# Side-chain swaps in a minibinder against a DUF2237 protein

The starting design is a 75-residue minibinder that rests two helices and their connecting loop against its target, a bacterial DUF2237 domain-containing protein.

Target: MPDGGMGPGRWPPKGQPSSTNVLGSPLLPCSVAPLTGFYRDGCCNTGIEDRGLHTVCVQVTAEFLAFSRSCGNDLSTPVPQYGFPGLRPGDRWCLCAARWEQARQAGVAPRVLLEATHVAALEICALDDLKAHALEA

Starting design: QTLKKKEKKAKQRAEIKRNLKIIKGLIEINHDYKTGELGPLAKKTTNFIISVLKRIKKADPSFKKDVDKYAKMVQ

This is the structural model for those sequences.
Amino acid sequence: MPDGGMGPGRWPPKGQPSSTNVLGSPLLPCSVAPLTGFYRDGCCNTGIEDRGLHTVCVQVTAEFLAFSRSCGNDLSTPVPQYGFPGLRPGDRWCLCAARWEQARQAGVAPRVLLEATHVAALEICALDDLKAHALEA
Amino acid sequence: QTLKKKEKKAKQRAEIKRNLKIIKGLIEINHDYKTGELGPLAKKTTNFIISVLKRIKKADPSFKKDVDKYAKMVQ
Repeated sequence: MPDGGMGPGRWPPKGQPSSTNVLGSPLLPCSVAPLTGFYRDGCCNTGIEDRGLHTVCVQVTAEFLAFSRSCGNDLSTPVPQYGFPGLRPGDRWCLCAARWEQARQAGVAPRVLLEATHVAALEICALDDLKAHALEA
Repeated sequence: QTLKKKEKKAKQRAEIKRNLKIIKGLIEINHDYKTGELGPLAKKTTNFIISVLKRIKKADPSFKKDVDKYAKMVQ
């Protein structure tokens, strides 16, 4: 079962206040195609129900996708019953913070869009490590 | 020199606490989505968790309780 963003319920929360990214600015969208986020609102928002802390906006690579599959997190195969589209290299996705950090320690972490990465990612990931993997703005 | 030693130990302890949060996060992601029960971890992820726990135990035995807790959870 991929942990790549099956959220509870059918609807994203309405009227969600602006969240803050790891740089202290308003959180920007991560991706609407594929539609990402724990709440499937295109943003790496999180809340108490998000046990995976899907806060790190990444641009995935073929290398990362293969690594993730080997770690029990197949992000390449669609799972239509859970609204998961399957990812291709170059897609952007709200990744679980612990999955990103595991990949980083293995030397295969994907690049990070800092302005689209929720400040809660700092509970797991060091800011300097995220910055070292920043995708060019 | 003594301040540098104190800062290095504090940095080491902070890194250990971060690694414990990483382990907790990996275990919590593996819960069965529908039932909330902890499912089996992928072997590669279990081995990663075990290797991190071994490093923590070697680096600072005062974290023994946390190390033992997570080691039991991934058996």

On the binder's first helix, Arg18, Ile22, Leu26 and Ile29 meet a target surface that includes Ala98, Arg99, Glu101 and Ile124. On the second, Lys44, Thr45 and Phe48 sit against target Ser70, Cys71, Gln102 and Gln105.

All structures and binding changes here are computed predictions, with nothing measured at the bench. Each variant makes one swap in the incumbent, the best binder so far, and is compared with it.

## Arginine in place of Phe48

What does a positive charge do at this second-helix position?

Result: Predicted affinity decreases sharply. The phenyl ring lies against target Gln102 and Gln105, whereas the arginine variant has no reliable docked position. A flexible, charged chain probably cannot replace that flat surface.

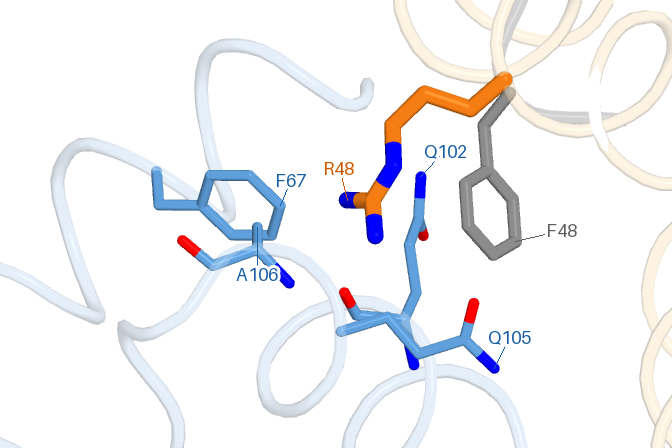
Arginine (orange) in place of Phe48 (gray), overlaid on the incumbent's pose, with target Phe67, Gln102, Gln105 and Ala106 (blue). Each close-up shows one of several predicted models, with close polar atoms joined by dashes; the text counts only contacts that most of the models share.

## Tyrosine in place of Phe48

What if the ring gains a hydroxyl?

Result: The predicted effect is negative. Tyrosine still touches target Gln102 but trades packing against Gln105 for a hydrogen bond. Binder Arg18 also loses its contacts with target Cys125 and Ala126. The new bond apparently fails to repay the lost packing.

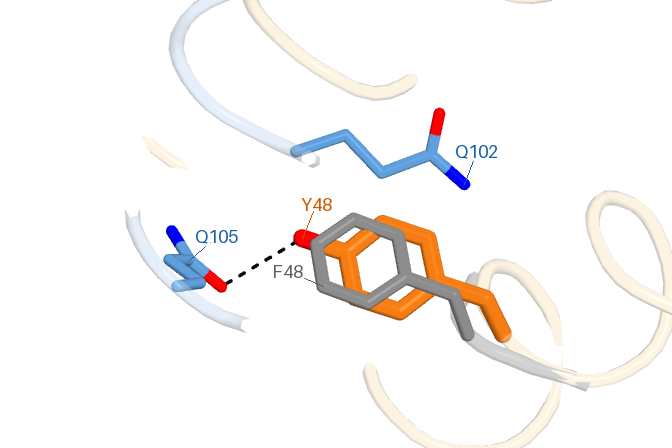
Tyrosine in place of Phe48, with target Gln102 and Gln105.

## Arginine in place of Thr45

How does a long side chain fare one turn earlier?

Result: The predicted effect is strongly negative. Threonine hydrogen-bonds to target Gln102 and the backbone of Cys71. With arginine the binder's placement becomes uncertain, perhaps because it is too large to bridge them.

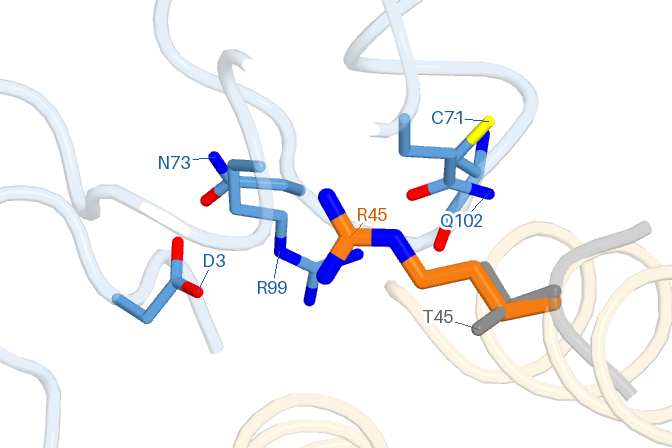
Arginine in place of Thr45, overlaid on the incumbent's pose near target Cys71, Arg99 and Gln102.

## Leucine in place of Tyr33

What happens when this loop residue turns aliphatic?

Result: Predicted affinity decreases greatly. Tyr33 has no consistent target contact, yet the variant cannot be docked with confidence. Contacts do not explain this, though the ring may help shape the loop.

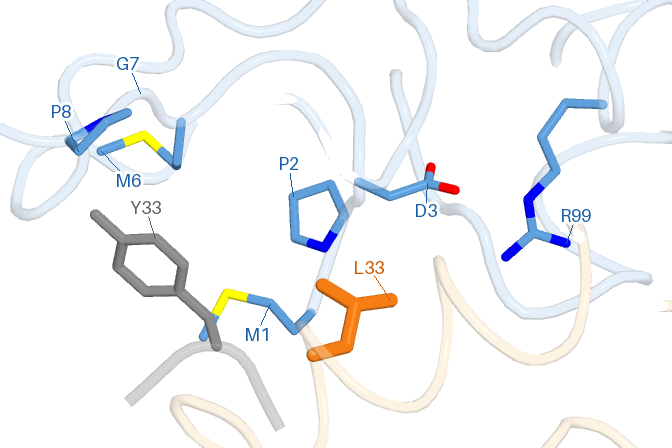
Leucine in place of Tyr33, overlaid on the incumbent's pose near target Asp3, Met6 and Arg99.

## Asparagine in place of Phe48

How does a small amide compare with the ring?

Result: There is a large decrease in predicted affinity. No dependable binding arrangement emerges. Although amides can hydrogen-bond to glutamines, asparagine probably offers too little surface to cover target Gln102 and Gln105.

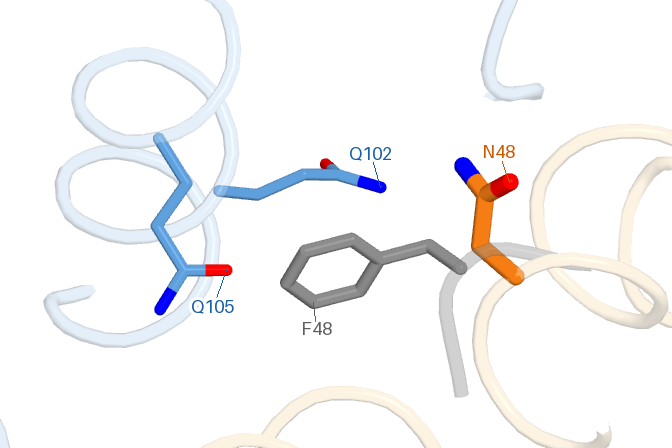
Asparagine in place of Phe48, with target Gln102 and Gln105.

## Asparagine in place of His31

What does the same amide do in the loop?

Result: The predicted effect is neutral, so the incumbent stays. Histidine only grazes target Arg51, and asparagine finds no regular partner. Binder Arg18 loses its hydrogen bond to the backbone of target Cys125 at no evident cost.

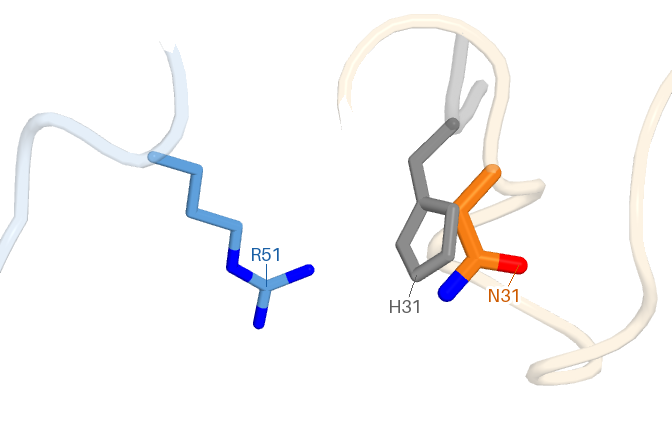
Asparagine in place of His31, with target Arg51.

## Leucine in place of Phe48

What if this position stays hydrophobic without being aromatic?

Result: Predicted affinity decreases steeply. Packing against target Gln102 and Gln105 gives way to an uncertain complex, suggesting that the ring's size and flatness matter beyond its hydrophobicity.

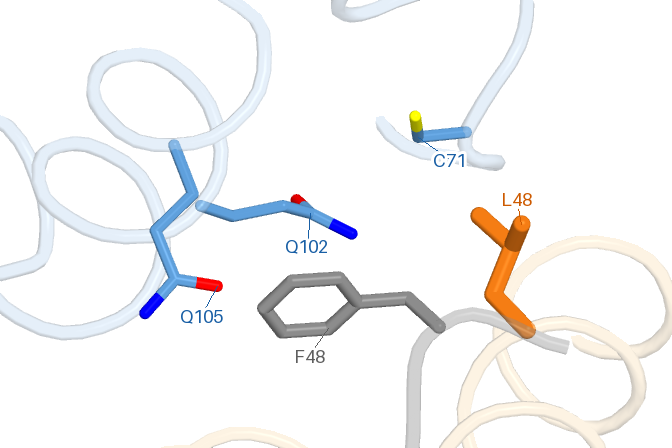
Leucine in place of Phe48, with target Cys71, Gln102 and Gln105.

## Serine in place of Thr45

What follows from keeping the hydroxyl and removing the methyl?

Result: The predicted effect is strongly negative. Serine could in principle make the same bonds to target Cys71 and Gln102, but the binder finds no convincing fit. Threonine's methyl may orient the hydroxyl and fill the space beside it.

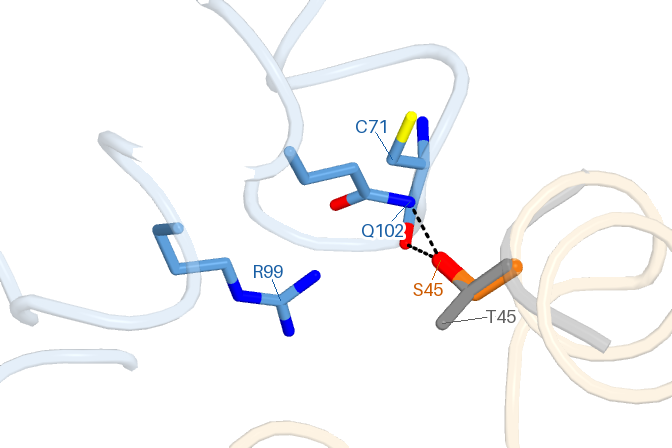
Serine in place of Thr45, with target Cys71, Arg99 and Gln102.

## Arginine in place of Lys21

Does the type of positive group matter here on the first helix?

Result: Predicted affinity increases, and this variant becomes the incumbent. Lysine merely brushes target Glu123 and Ile124, while arginine hydrogen-bonds to the Glu123 backbone, plausibly through its longer reach and extra donors. Binder Arg18 gives up its bond to target Cys125.

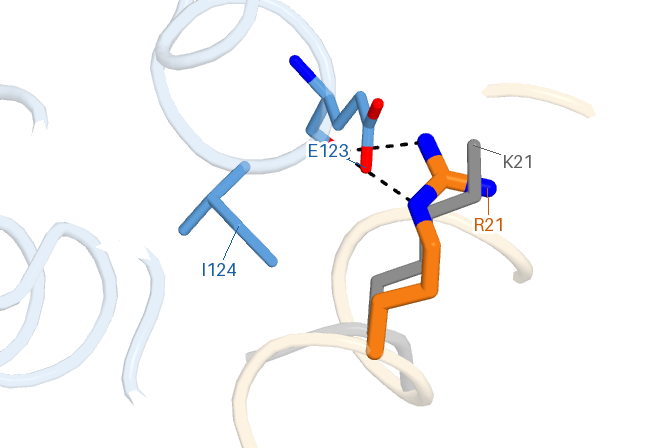
Arginine in place of Lys21, with target Glu123 and Ile124.

## Valine in place of Tyr33

How does the loop respond to a short, branched residue?

Result: The predicted effect is negative. Tyrosine's faint contact with target Tyr82 in the incumbent disappears, and binder Leu26 loses its packing against target Gln102. As with leucine, an indirect effect on loop shape is possible.

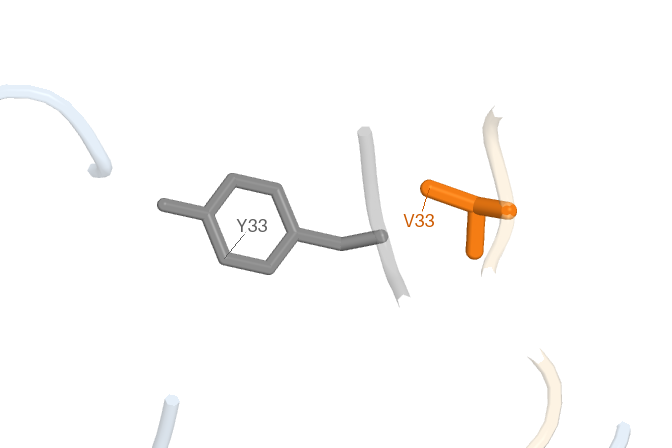
Valine in place of Tyr33, with the earlier binder overlaid on the new pose and no target residue close enough to draw.

## Glutamate in place of Arg18

What does reversing this first-helix charge do?

Result: Predicted affinity decreases sharply. Arginine rests against target Ile124, whereas glutamate puts a negative charge near target Glu101 and Asp129. Repulsion is the likely cause.

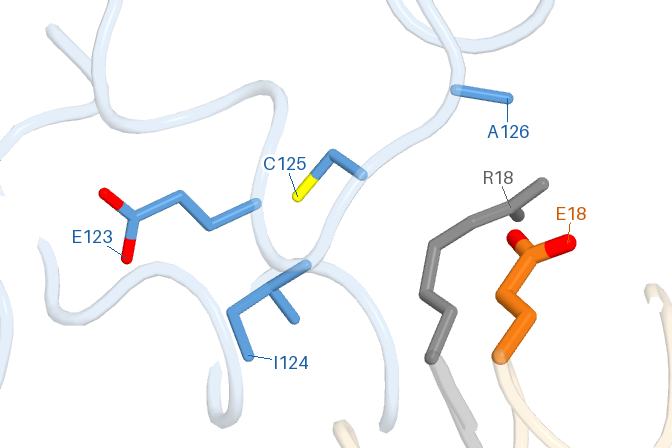
Glutamate in place of Arg18, with target Glu123, Ile124, Cys125 and Ala126.

## Glutamate in place of Arg21

How does a charge reversal play out one turn along?

Result: A large decrease in predicted affinity follows. The hydrogen bond to the backbone of target Glu123 is lost, leaving a glancing touch on Ile124. A carboxylate cannot donate that bond and probably suits this acidic patch poorly.

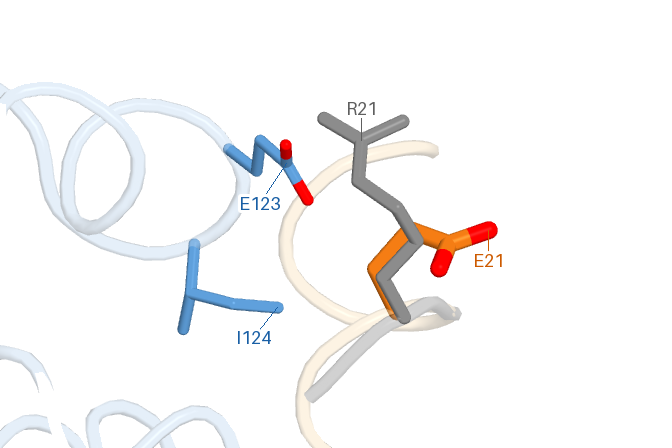
Glutamate in place of Arg21, with target Glu123 and Ile124.

## Methionine in place of His31

What does a flexible, nonpolar chain do in the loop?

Result: The predicted effect is positive, and Met31 joins Arg21 in the incumbent. Histidine's light touch on target Arg51 goes, methionine makes no lasting target contact, and binder Leu26 stops packing against target Gln102. These contacts leave the gain unexplained.

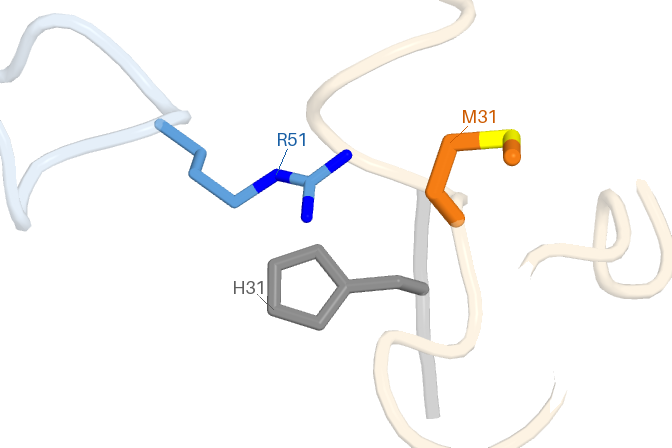
Methionine in place of His31 near target Arg51, with the earlier binder overlaid on the new pose.

## Serine in place of Phe48

What if the ring shrinks to a small polar group?

Result: Predicted affinity decreases greatly. The binder has no trustworthy placement, presumably because serine leaves target Gln102 and Gln105 uncovered.

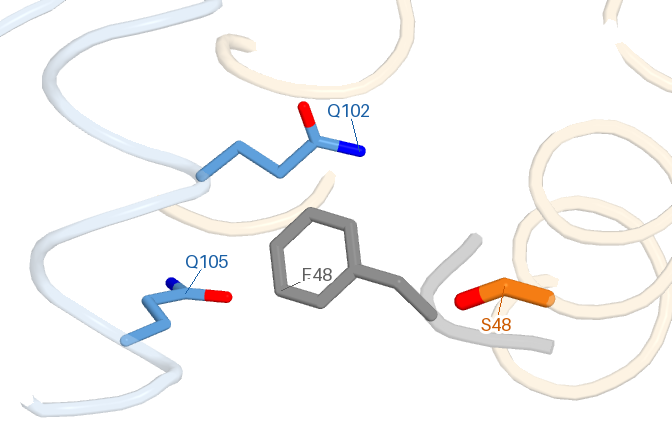
Serine in place of Phe48, with target Gln102 and Gln105.

## Lysine in place of Phe48

How does a long chain tipped with an amine compare?

Result: The predicted effect is strongly negative. Docking is again unresolved. Lysine has the length to reach target Gln102 and Gln105, but lacks the broad face they seem to favor.

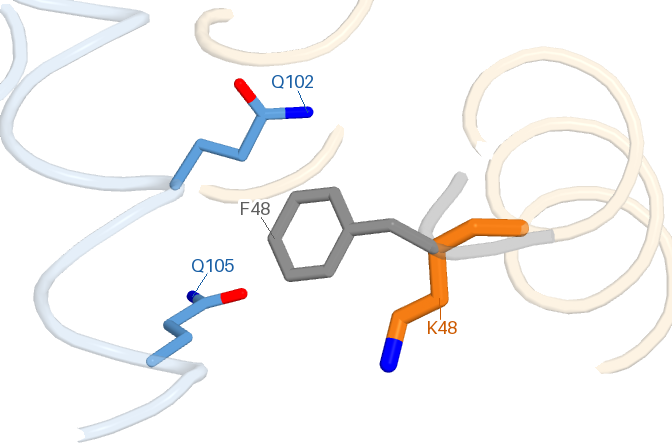
Lysine in place of Phe48, with target Gln102 and Gln105.

## Methionine in place of Ile22

What happens when this first-helix residue is longer and unbranched?

Result: Predicted affinity increases, and Met22 is carried forward. Isoleucine packs only against target Glu101, while methionine also reaches Ala98 and Ile124, probably filling the space better.

Its neighbors shift too. Binder Asn19 gains a hydrogen bond to target Gln105, and binder Arg21 a salt bridge with target Glu123. Binder Arg18 now leans on target Ala126, losing its salt bridge with Glu101, its bond to the Ile124 backbone and its closeness to the like-charged Arg104.

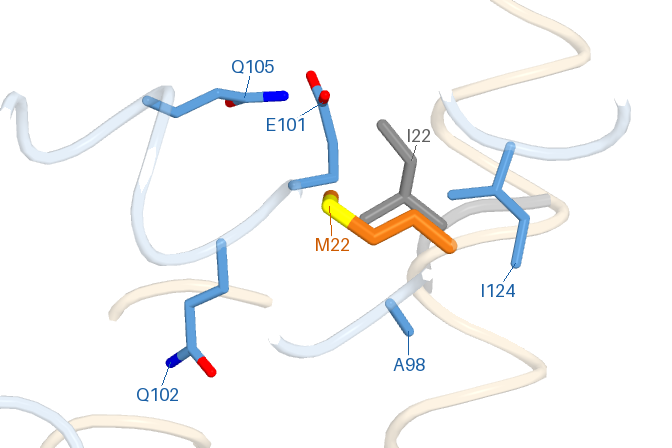
Methionine in place of Ile22, with target Ala98, Glu101, Gln102, Gln105 and Ile124.

## Leucine in place of Met22

How does a chain that branches farther out than isoleucine fare?

Result: Predicted affinity is essentially unchanged, and Met22 stays. Leucine meets the same target residues, Ala98, Glu101 and Ile124, although binder Arg18 loses its packing against the last. Covering all three seems to matter more than having sulfur.

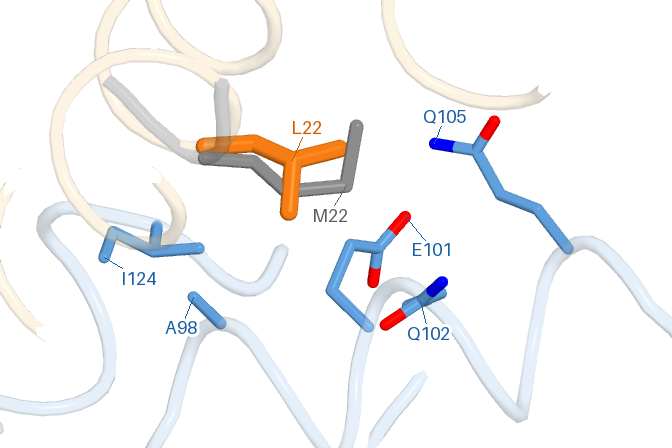
Leucine in place of Met22, with target Ala98, Glu101, Gln102, Gln105 and Ile124.

## Serine in place of Gly25

What does adding a small side chain to the first helix do?

Result: The predicted effect is neutral, so glycine remains. Glycine skims target Ala98, and serine adds only marginal contacts with Arg51, Gly52 and Ile124. Binder Ile29 gains packing against target Gly52. Serine appears to fit without contributing much.

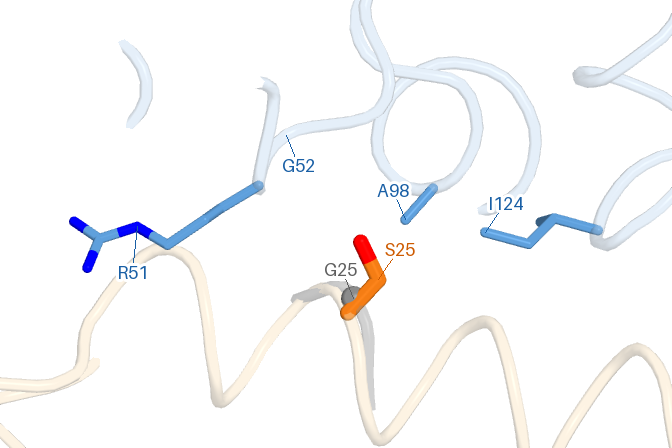
Serine in place of Gly25, with target Arg51, Gly52, Ala98 and Ile124.

## The final design: Arg21, Met22 and Met31

The best design has arginine in place of Lys21, methionine in place of Ile22 and methionine in place of His31. Its predicted affinity is far higher than the starting design's, and its interface is modelled with confidence.

Final design: QTLKKKEKKAKQRAEIKRNLRMIKGLIEINMDYKTGELGPLAKKTTNFIISVLKRIKKADPSFKKDVDKYAKMVQ

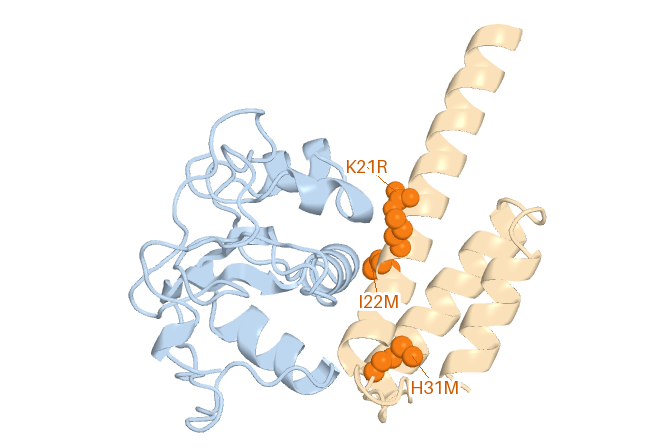
The final complex, with the target pale blue, the binder pale orange and the swapped side chains as orange spheres.

## What this target wants

On the binder's second helix, the predictions favor phenylalanine at 48, against target Gln102 and Gln105, and threonine at 45, bridging target Cys71 and Gln102. Every replacement tried lowers predicted affinity, even the closely related tyrosine at 48 and serine at 45.

On the first helix, they favor arginine at 18 and 21, near the target's acidic Glu101 and Glu123, and strongly disfavor glutamate at either. Position 22 does best with methionine or leucine spanning target Ala98, Glu101 and Ile124, while 25 accepts glycine or serine. Binder Leu26, Ile29 and Lys44 also line the interface but are untested.

In the loop, the predictions favor methionine at 31, for unclear reasons, and tyrosine at 33, which lies against target Arg51 in the final design. They argue against leucine or valine at 33, even where the tyrosine seems to make little contact.